A phenylalanine in a loop of a Lactobacillaceae reductase lay at the centre of the site covered by this nanobody, flanked by prolines and leucines, with charged side chains around the rim. The structures and binding outcomes described here all came from computational prediction, and none was measured.

Target sequence: MLFKYKDDYQKIVYDLLSLVPNMDKMDRITDEIDWYQDDDSRNFYLWKDQNDNWSGLLGVEDKEQNLLIRRLILVPEMFTLPNCFKMLDELEKIDLGKKIVGSLETAKVCEEWEQAQNE

Starting nanobody: QVQLVETGGGLVQPGGSLKLSCAASGSDIDDYVMGWYRQAPGKQRELVATMLGNYPVNSEDSVKGRFTISRDNAKNTVYLQMNSLKPEDTAVYYCNAIDYYNVSAQYWGQGTQVTVSS

Computed backbone of the complex, before any changes:
Amino acid sequence: MLFKYKDDYQKIVYDLLSLVPNMDKMDRITDEIDWYQDDDSRNFYLWKDQNDNWSGLLGVEDKEQNLLIRRLILVPEMFTLPNCFKMLDELEKIDLGKKIVGSLETAKVCEEWEQAQNE
Amino acid sequence: QVQLVETGGGLVQPGGSLKLSCAASGSDIDDYVMGWYRQAPGKQRELVATMLGNYPVNSEDSVKGRFTISRDNAKNTVYLQMNSLKPEDTAVYYCNAIDYYNVSAQYWGQGTQVTVSS
Repeated sequence: MLFKYKDDYQKIVYDLLSLVPNMDKMDRITDEIDWYQDDDSRNFYLWKDQNDNWSGLLGVEDKEQNLLIRRLILVPEMFTLPNCFKMLDELEKIDLGKKIVGSLETAKVCEEWEQAQNE
Repeated sequence: QVQLVETGGGLVQPGGSLKLSCAASGSDIDDYVMGWYRQAPGKQRELVATMLGNYPVNSEDSVKGRFTISRDNAKNTVYLQMNSLKPEDTAVYYCNAIDYYNVSAQYWGQGTQVTVSS
């Protein structure tokens, strides 16, 4: 289940961002959080798993025609293709009418997700 | 493309310790979700411990506190330190790597047998 970012979620977002390879510097993580907060087109969504644990993070930028997935993060124990698909399925329900597209880091999972929907 | 080779399995008495090694080649383990799984006869393969970057996670409640995942980047190797071993820990232990940037790309080692018996 996806939850739109609020300021009281900042610690959770920080911890999830620290999972990204080479992202463990404090200044880089804080700078990214600030970058999302500085523009309403950029939003974090937190994902709860079936056990009600904070297990995922989507970083999304709302473009005129597309919804760009800049971050798709899962905790190591939940890092599976089905869970990635659940996160993207839930995002699509929130923002109907825009095409979800991947960034360089998320291109593969977004392409596989789009292919699975056409079946 | 990563190849994984597990070593360190064997026969150990209850209460003993073992350290499993998973040597990786072909790619840097920093870009992978590394994991240890085990499969006992007649049971499904289950996650024992997993790690991304410097964040270890023990996902199996019964092994929590007895098993520790760690890594050595210079040797491109992941470890499973197993302490206070019990007969129910008897299984084939498998190393797994999931490409962080391509979650469909998973790689498995051949496994190493751990037997806990008097």

Numbering runs sequentially along each chain, without an antibody scheme. At the start, the target's Phe79 was surrounded by the binder's Val33 from CDR1 and Ile98, Tyr100 and Val103 from CDR3. CDR2 covered target Leu19, Pro76 and Glu77, while CDR3 also reached target Glu105, Lys108 and Glu112. Each design was made from the parent sequence, meaning the best one up to that point, and every substitution was in the binder.

## Design 1: Tyr55→Phe + Val103→Ala

Tyr55 in CDR2 rested on target Leu19, and Val103 in CDR3 sat among target Phe79, Thr80, Leu81, Cys84 and Val109. With both trimmed, predicted affinity decreased. Phe55 still met Leu19, but Ala103 reached only Phe79 and Leu81. An underfilled hydrophobic patch was a likely cause, although the missing tyrosine hydroxyl may have contributed.

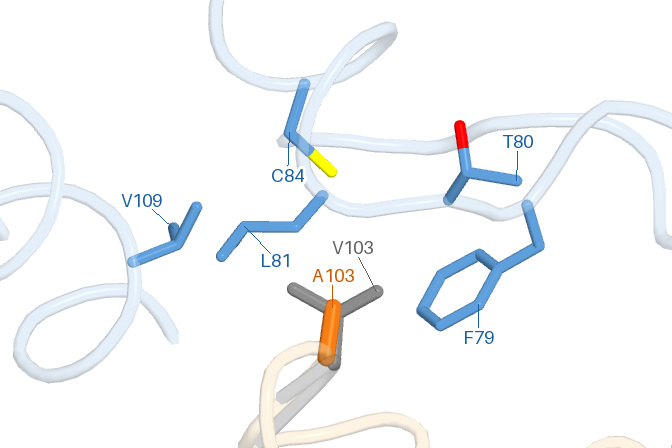
Val103→Ala beside target Phe79, Thr80, Leu81, Cys84 and Val109, with the old side chain gray, the new one orange and the target's residues blue. The close-ups each come from a single predicted structure, whose polar contacts are dashed; the text goes by what most predictions agree on, which may be fewer bonds.

## Design 2: Val33→Gly

Val33 in CDR1 bridged the rings of target Pro76 and Phe79. Computed binding went down sharply with glycine, and the nanobody could no longer be placed reliably. Removing the side chain probably left a central gap and loosened the backbone.

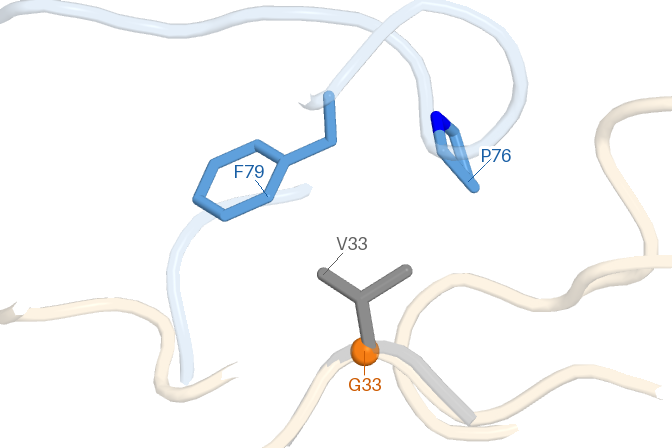
Val33→Gly, superposed on the parent's pose, with target Pro76 and Phe79.

## Design 3: Ile98→Pro + Asp99→Leu

In CDR3, Ile98 leaned on target Phe79, which Asp99 only grazed. The pair brought a large decrease in predicted affinity and left no dependable model of the complex. Proline may have distorted the loop, or the aspartate may have helped to hold its shape.

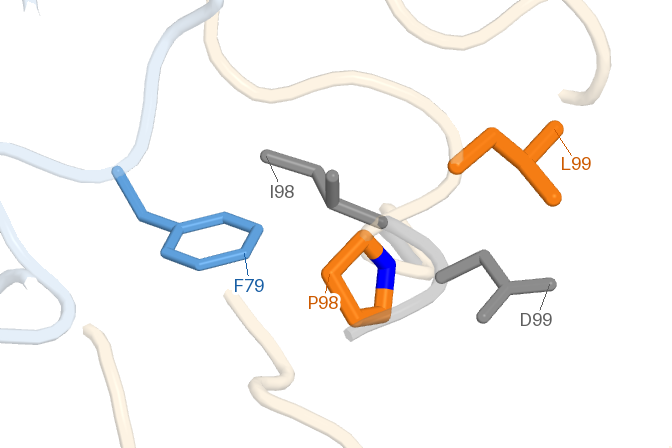
Ile98→Pro + Asp99→Leu, overlaid on the parent's pose, with target Phe79.

## Design 4: Asp99→Leu + Asn102→His

Here the substitution of Asp99, at the edge of target Phe79, came with one at Asn102, which lay against target Lys108. Computed binding fell steeply, and the docking became uncertain. Leu99 was shared with the previous design, which cast suspicion on it without clearing the histidine.

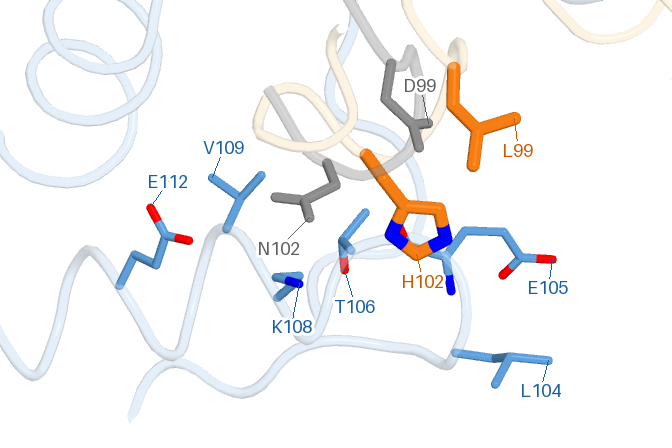
Asp99→Leu + Asn102→His near target Glu105, Lys108, Val109 and Glu112.

## Design 5: Tyr55→Phe + Val57→Ile

Both positions were in CDR2, Tyr55 against target Leu19 and Val57 against target Glu77. Predicted affinity decreased greatly, with no convincing binding mode left. The original contacts did not explain so large a cost for removing a hydroxyl and adding one carbon.

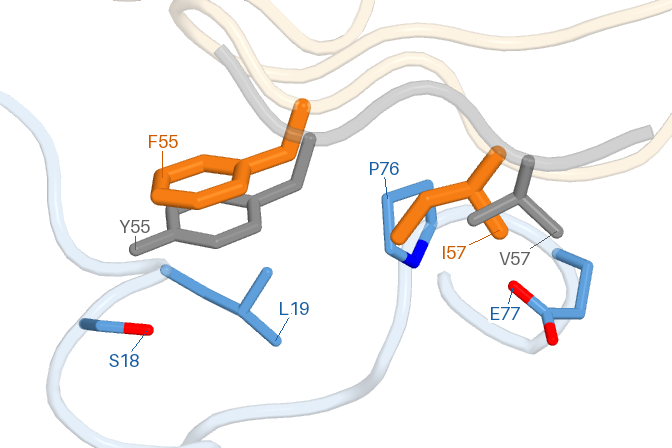
Tyr55→Phe + Val57→Ile with target Ser18, Leu19, Pro76 and Glu77.

## Design 6: Val33→Phe

An aromatic ring replaced the valine that touched target Pro76 and Phe79. Computed binding dropped a long way, and no reliable complex emerged. Taken with the glycine result, this suggested a snug space that needed filling but could not take a ring.

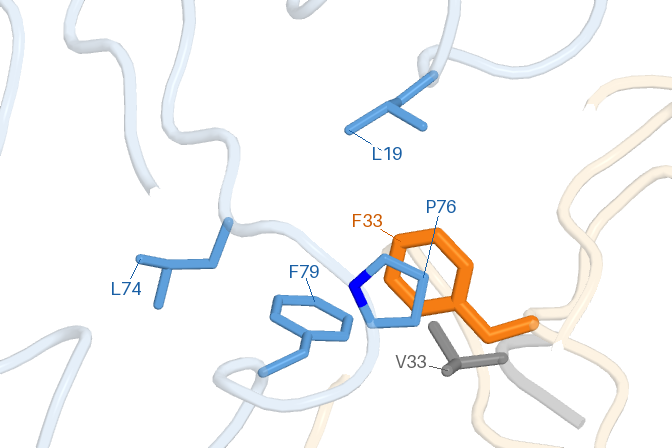
Val33→Phe among target Leu19, Leu74, Pro76 and Phe79.

## Design 7: Asp31→Tyr

Asp31 in CDR1 made only glancing contact with target Pro21. With tyrosine there, predicted affinity increased, and this design became the parent sequence. Tyr31 lay against Pro21 and hydrogen-bonded to target Asn22. Aromatic faces sit well on proline rings, so the gain plausibly came from turning a nearly idle position into one with both packing and a polar contact.

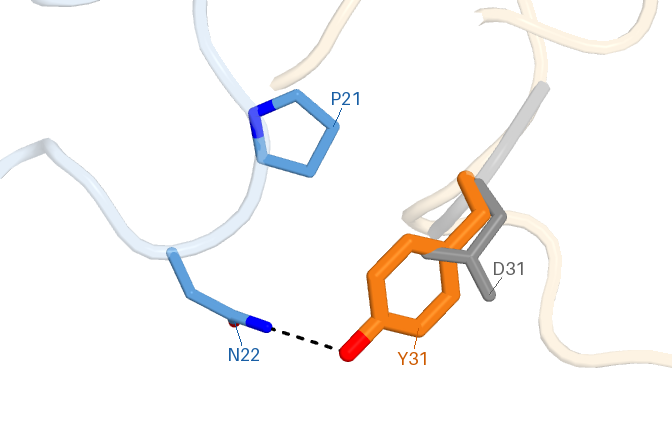
Asp31→Tyr with target Pro21 and Asn22.

## Design 8: Thr50→Ala

Thr50 in CDR2 contacted target Pro76 and Glu77. Shortening it lowered computed binding. Ala50 kept Pro76 but lost Glu77; elsewhere, binder Tyr31 gained packing against target Asn22 and binder Tyr101 slipped off target Pro21. Threonine's extra reach probably helped to seat CDR2.

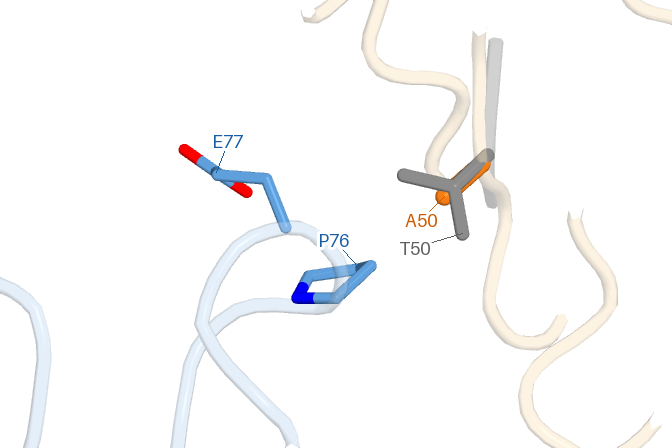
Thr50→Ala with target Pro76 and Glu77.

## Design 9: Tyr100→Trp + Val103→Leu

Two CDR3 residues were enlarged: Tyr100, between target Pro21 and Phe79, and Val103, which in this parent touched target Phe79, Thr80 and Leu81. A large decrease in predicted affinity followed. With no trustworthy pose to inspect, neither substitution could be blamed, and the difficulty may have lain in combining them on this particular parent.

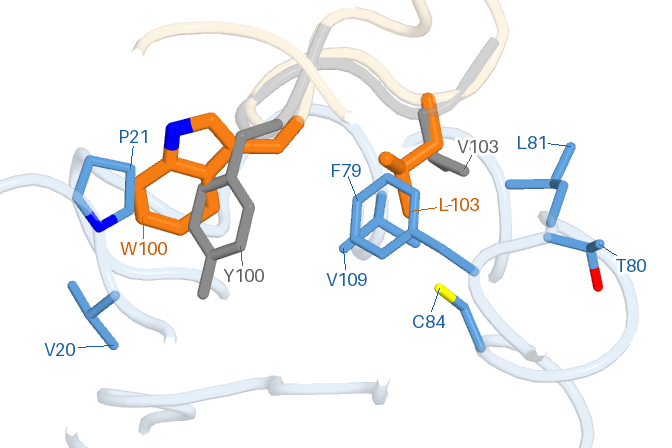
Tyr100→Trp + Val103→Leu, superposed on the parent's pose, with target residues including Pro21, Phe79, Leu81 and Cys84.

## Design 10: Pro56→Ala + Tyr100→Trp

Pro56 in CDR2 had no lasting contact with the target, whereas Tyr100 spanned target Pro21 and Phe79. Computed binding went up, and both substitutions entered the parent sequence. Trp100 kept those partners and added target Val20 and Ile73. Ala56 stayed off the target, but its neighbour Tyr55 gained a hydrogen bond to target Glu77, while binder Tyr101 left Pro21. The broader indole may have covered the nonpolar surface better, and losing the proline may have let CDR2 adjust; their shares could not be separated.

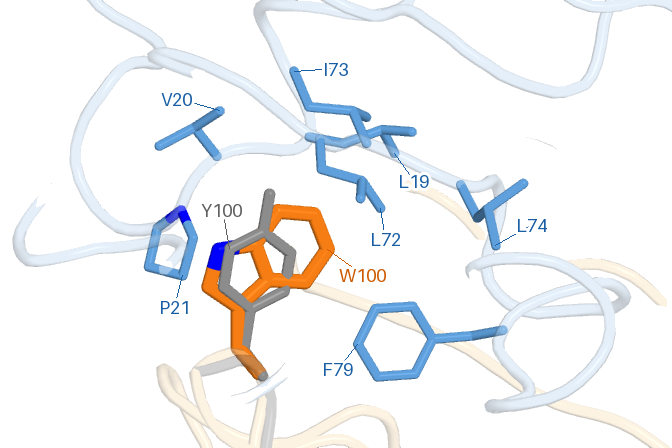
Tyr100→Trp with target residues including Val20, Pro21, Ile73 and Phe79.

## Design 11: Asp30→Gly + Tyr101→Phe

Asp30 in CDR1 brushed target Pro21, and Tyr101 in CDR3 rested on target Glu105. Predicted affinity was essentially unchanged, so the parent sequence stood. Both contacts persisted, suggesting that neither the carboxylate nor the hydroxyl was doing much here.

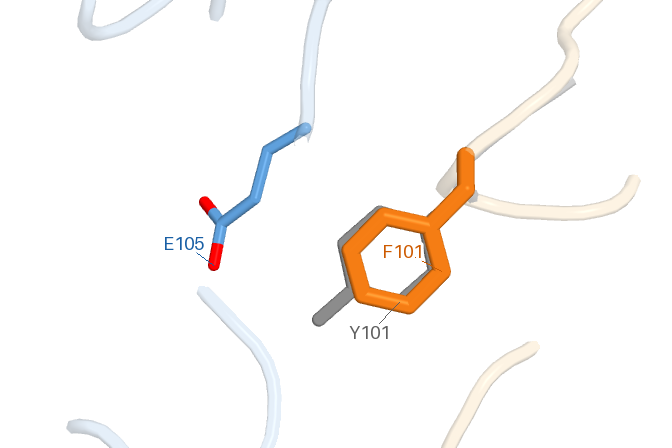
Tyr101→Phe with target Glu105.

## Design 12: Val57→Thr

Val57, against target Glu77, was exchanged for a polar residue of similar shape. Computed binding held about level, and the substitution was not kept. Thr57 made the same contact, its hydroxyl apparently bringing no net benefit.

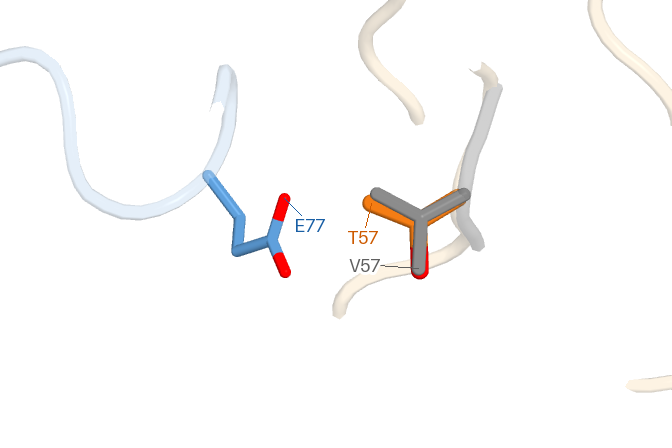
Val57→Thr with target Glu77.

## Design 13: Thr50→Ser + Ile98→Met

Two β-branched residues were replaced, Thr50 on target Pro76 and Glu77, and Ile98 on target Phe79. Predicted affinity decreased markedly. Met98 still reached Phe79, but Ser50 hardly met its partners, and binder Tyr55 lost both its contact with target Val75 and its hydrogen bond to Glu77. As with alanine, a smaller residue at 50 seemed to weaken CDR2 packing, though methionine's flexibility may also have had a cost.

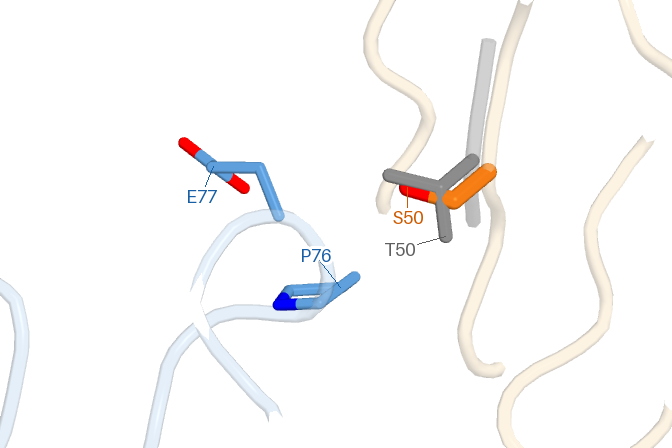
Thr50→Ser with target Pro76 and Glu77.

## Design 14: Ser59→Gly + Asn102→Leu

Ser59 in CDR2 made no consistent target contact, while Asn102 lay along target Lys108. Computed binding went down substantially. Leu102 still touched Lys108 and Gly59 remained clear of the target, so the contacts offered no explanation. A greasy side chain on a charged helix face, or a looser backbone at 59, might have been responsible.

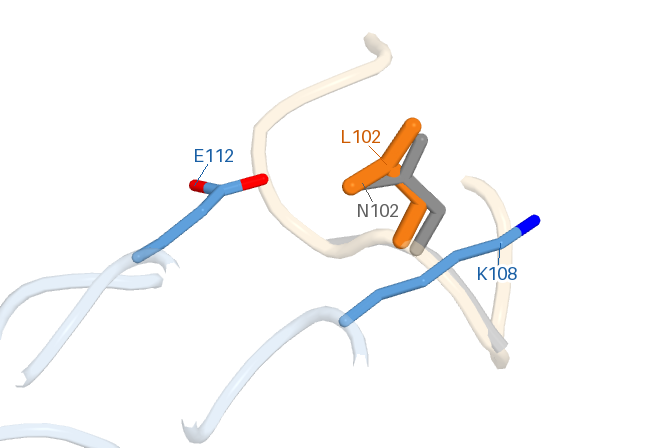
Asn102→Leu with target Lys108 and Glu112.

## Design 15: Val103→Ile

One carbon was added to the valine facing target Phe79, Thr80 and Leu81. There was no appreciable change in predicted affinity, and the parent sequence kept valine. Ile103 touched the same residues, apparently fitting without reaching anything new.

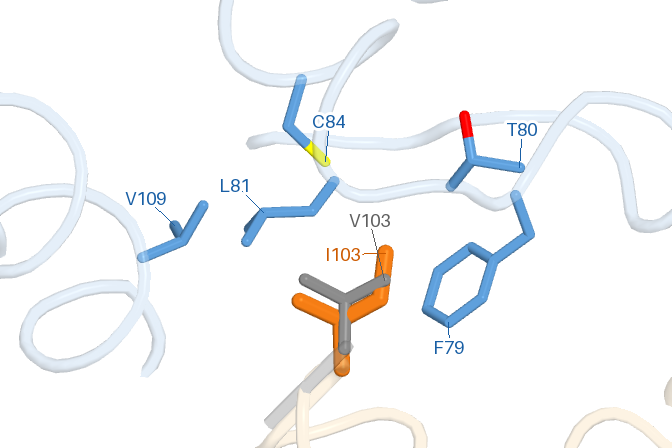
Val103→Ile with target Phe79, Thr80, Leu81, Cys84 and Val109.

## Design 16: Leu52→Glu + Asp99→Met

Leu52 in CDR2 sat between target Leu19 and Pro76, and Asp99 skimmed target Phe79. Computed binding fell heavily, leaving the nanobody's position unresolved. A carboxylate would be poorly suited to nonpolar side chains and backbone carbonyls, but the loss of Asp99 was again a possible cause.

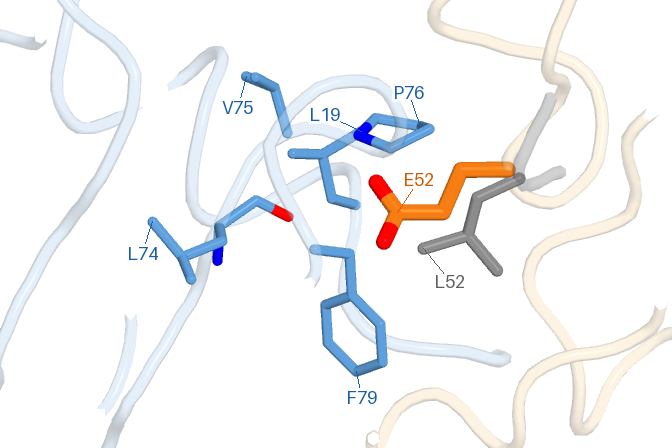
Leu52→Glu, overlaid on the parent's pose, with target Leu19, Leu74, Val75, Pro76 and Phe79.

## Design 17: Leu52→Lys + Val103→Leu

Leu52, on target Leu19 and Pro76, changed together with Val103, on target Phe79, Thr80 and Leu81. Predicted affinity increased, and the pair was carried into the parent sequence. Lys52 lay along target Leu19 and Pro21 and hydrogen-bonded to the Leu19 backbone, while Leu103 added target Cys84. Elsewhere, binder Asp30 hydrogen-bonded to the backbone of target Asn22, binder Tyr55 settled against target Glu77, and binder Tyr101 regained Pro21.

Lysine probably suited the spot by offering both an aliphatic stem and an amine for a carbonyl, and leucine by reaching deeper, although neither was tested alone. Trp100 and Leu103, so costly together in design 9, now coexisted, which suggested that their effect depended on the CDR2 sequence.

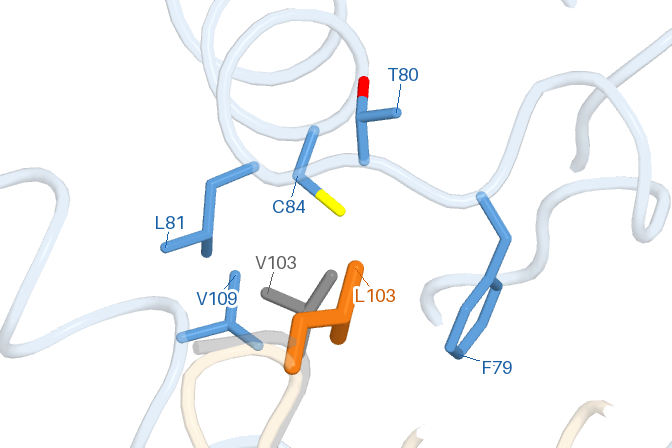
Val103→Leu with target Phe79, Thr80, Leu81, Cys84 and Val109.

## Design 18: Asp99→Tyr + Trp100→Met

Asp99 scarcely reached target Phe79, whereas Trp100 by now covered target Leu19, Val20, Pro21, Ile73 and Phe79. Replacing them sent computed binding down. Tyr99 added no contact, and Met100 held only Pro21. Binder Lys52 left Pro21 and switched its backbone hydrogen bond from Leu19 to target Leu74, and binder Asp30 lost its bond to target Asn22. A slender chain probably could not stand in for the indole, though the substitution at 99 may have shared the blame.

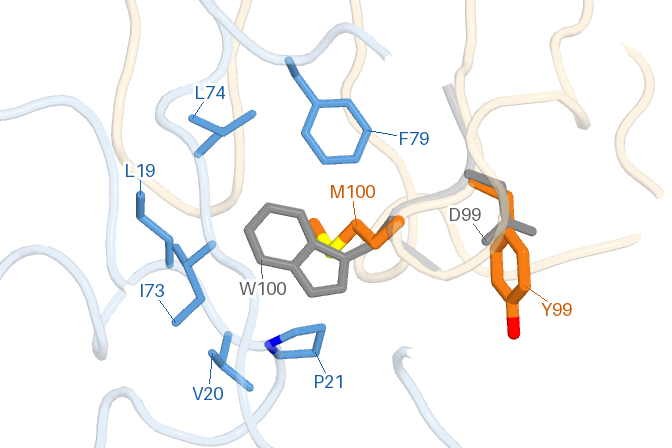
Asp99→Tyr + Trp100→Met with target Leu19, Val20, Pro21, Ile73, Leu74 and Phe79.

## Design 19: Tyr31→Phe

Tyr31 lay on target Pro21 and hydrogen-bonded to target Asn22. Without its hydroxyl, predicted affinity stayed much the same, and the parent sequence was retained. Phe31 kept the proline contact and lost the hydrogen bond, implying that the ring supplied most of the benefit at this position.

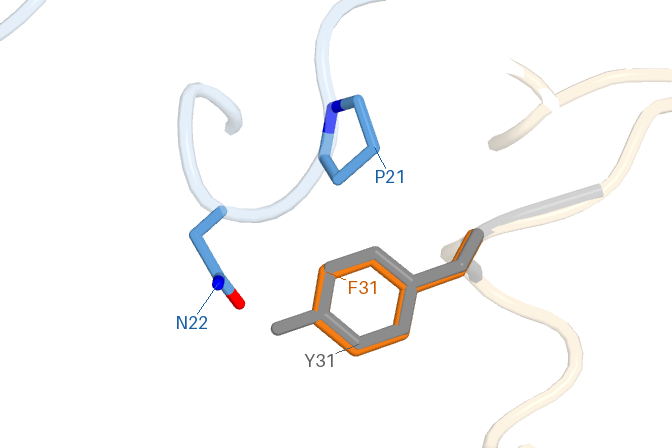
Tyr31→Phe with target Pro21 and Asn22.

## The resulting nanobody

The best overall was design 17, which carried Asp31→Tyr + Leu52→Lys + Pro56→Ala + Tyr100→Trp + Val103→Leu. Its predicted affinity was far above that of the start, and its interface was modelled with confidence.

Final sequence: QVQLVETGGGLVQPGGSLKLSCAASGSDIDYYVMGWYRQAPGKQRELVATMKGNYAVNSEDSVKGRFTISRDNAKNTVYLQMNSLKPEDTAVYYCNAIDWYNLSAQYWGQGTQVTVSS

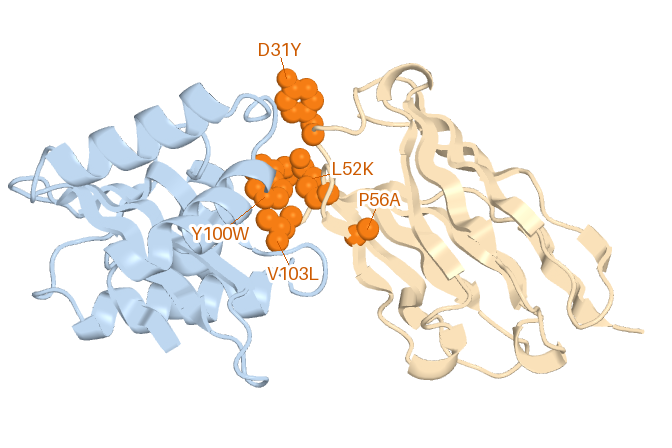
The whole final complex, with the target pale blue, the binder pale orange and the side chains that differ from the start as orange spheres.

## What the target wanted

The predictions favored close nonpolar packing around target Phe79 and Pro76, supplied by the binder's Val33, Thr50 and Ile98, with an aliphatic residue at least as large as valine at 103. Around target Pro21 they favored aromatic rings: tyrosine or phenylalanine at binder position 31, the only gain traced to a single substitution, and a broad tryptophan at 100. Trp100 arrived with Ala56, and Leu103 with Lys52, so these were supported only as combinations. Polar contacts completed the best model, from binder Lys52 and Asp30 to the target backbone, binder Tyr55 to target Glu77, and binder Ser104 to target Glu112.

The predictions disfavored glycine or phenylalanine at binder position 33 and a smaller residue at 50. Computed binding also went down in paired designs containing Ala103, Met100, Glu52 or Phe55, and whenever Asp99 or Asn102 was replaced, even though Asp99 hardly met the target. Threonine at 57, and glycine at 30 with phenylalanine at 101, were tolerated, so the models left some freedom at the rim while favoring a close fit at the centre.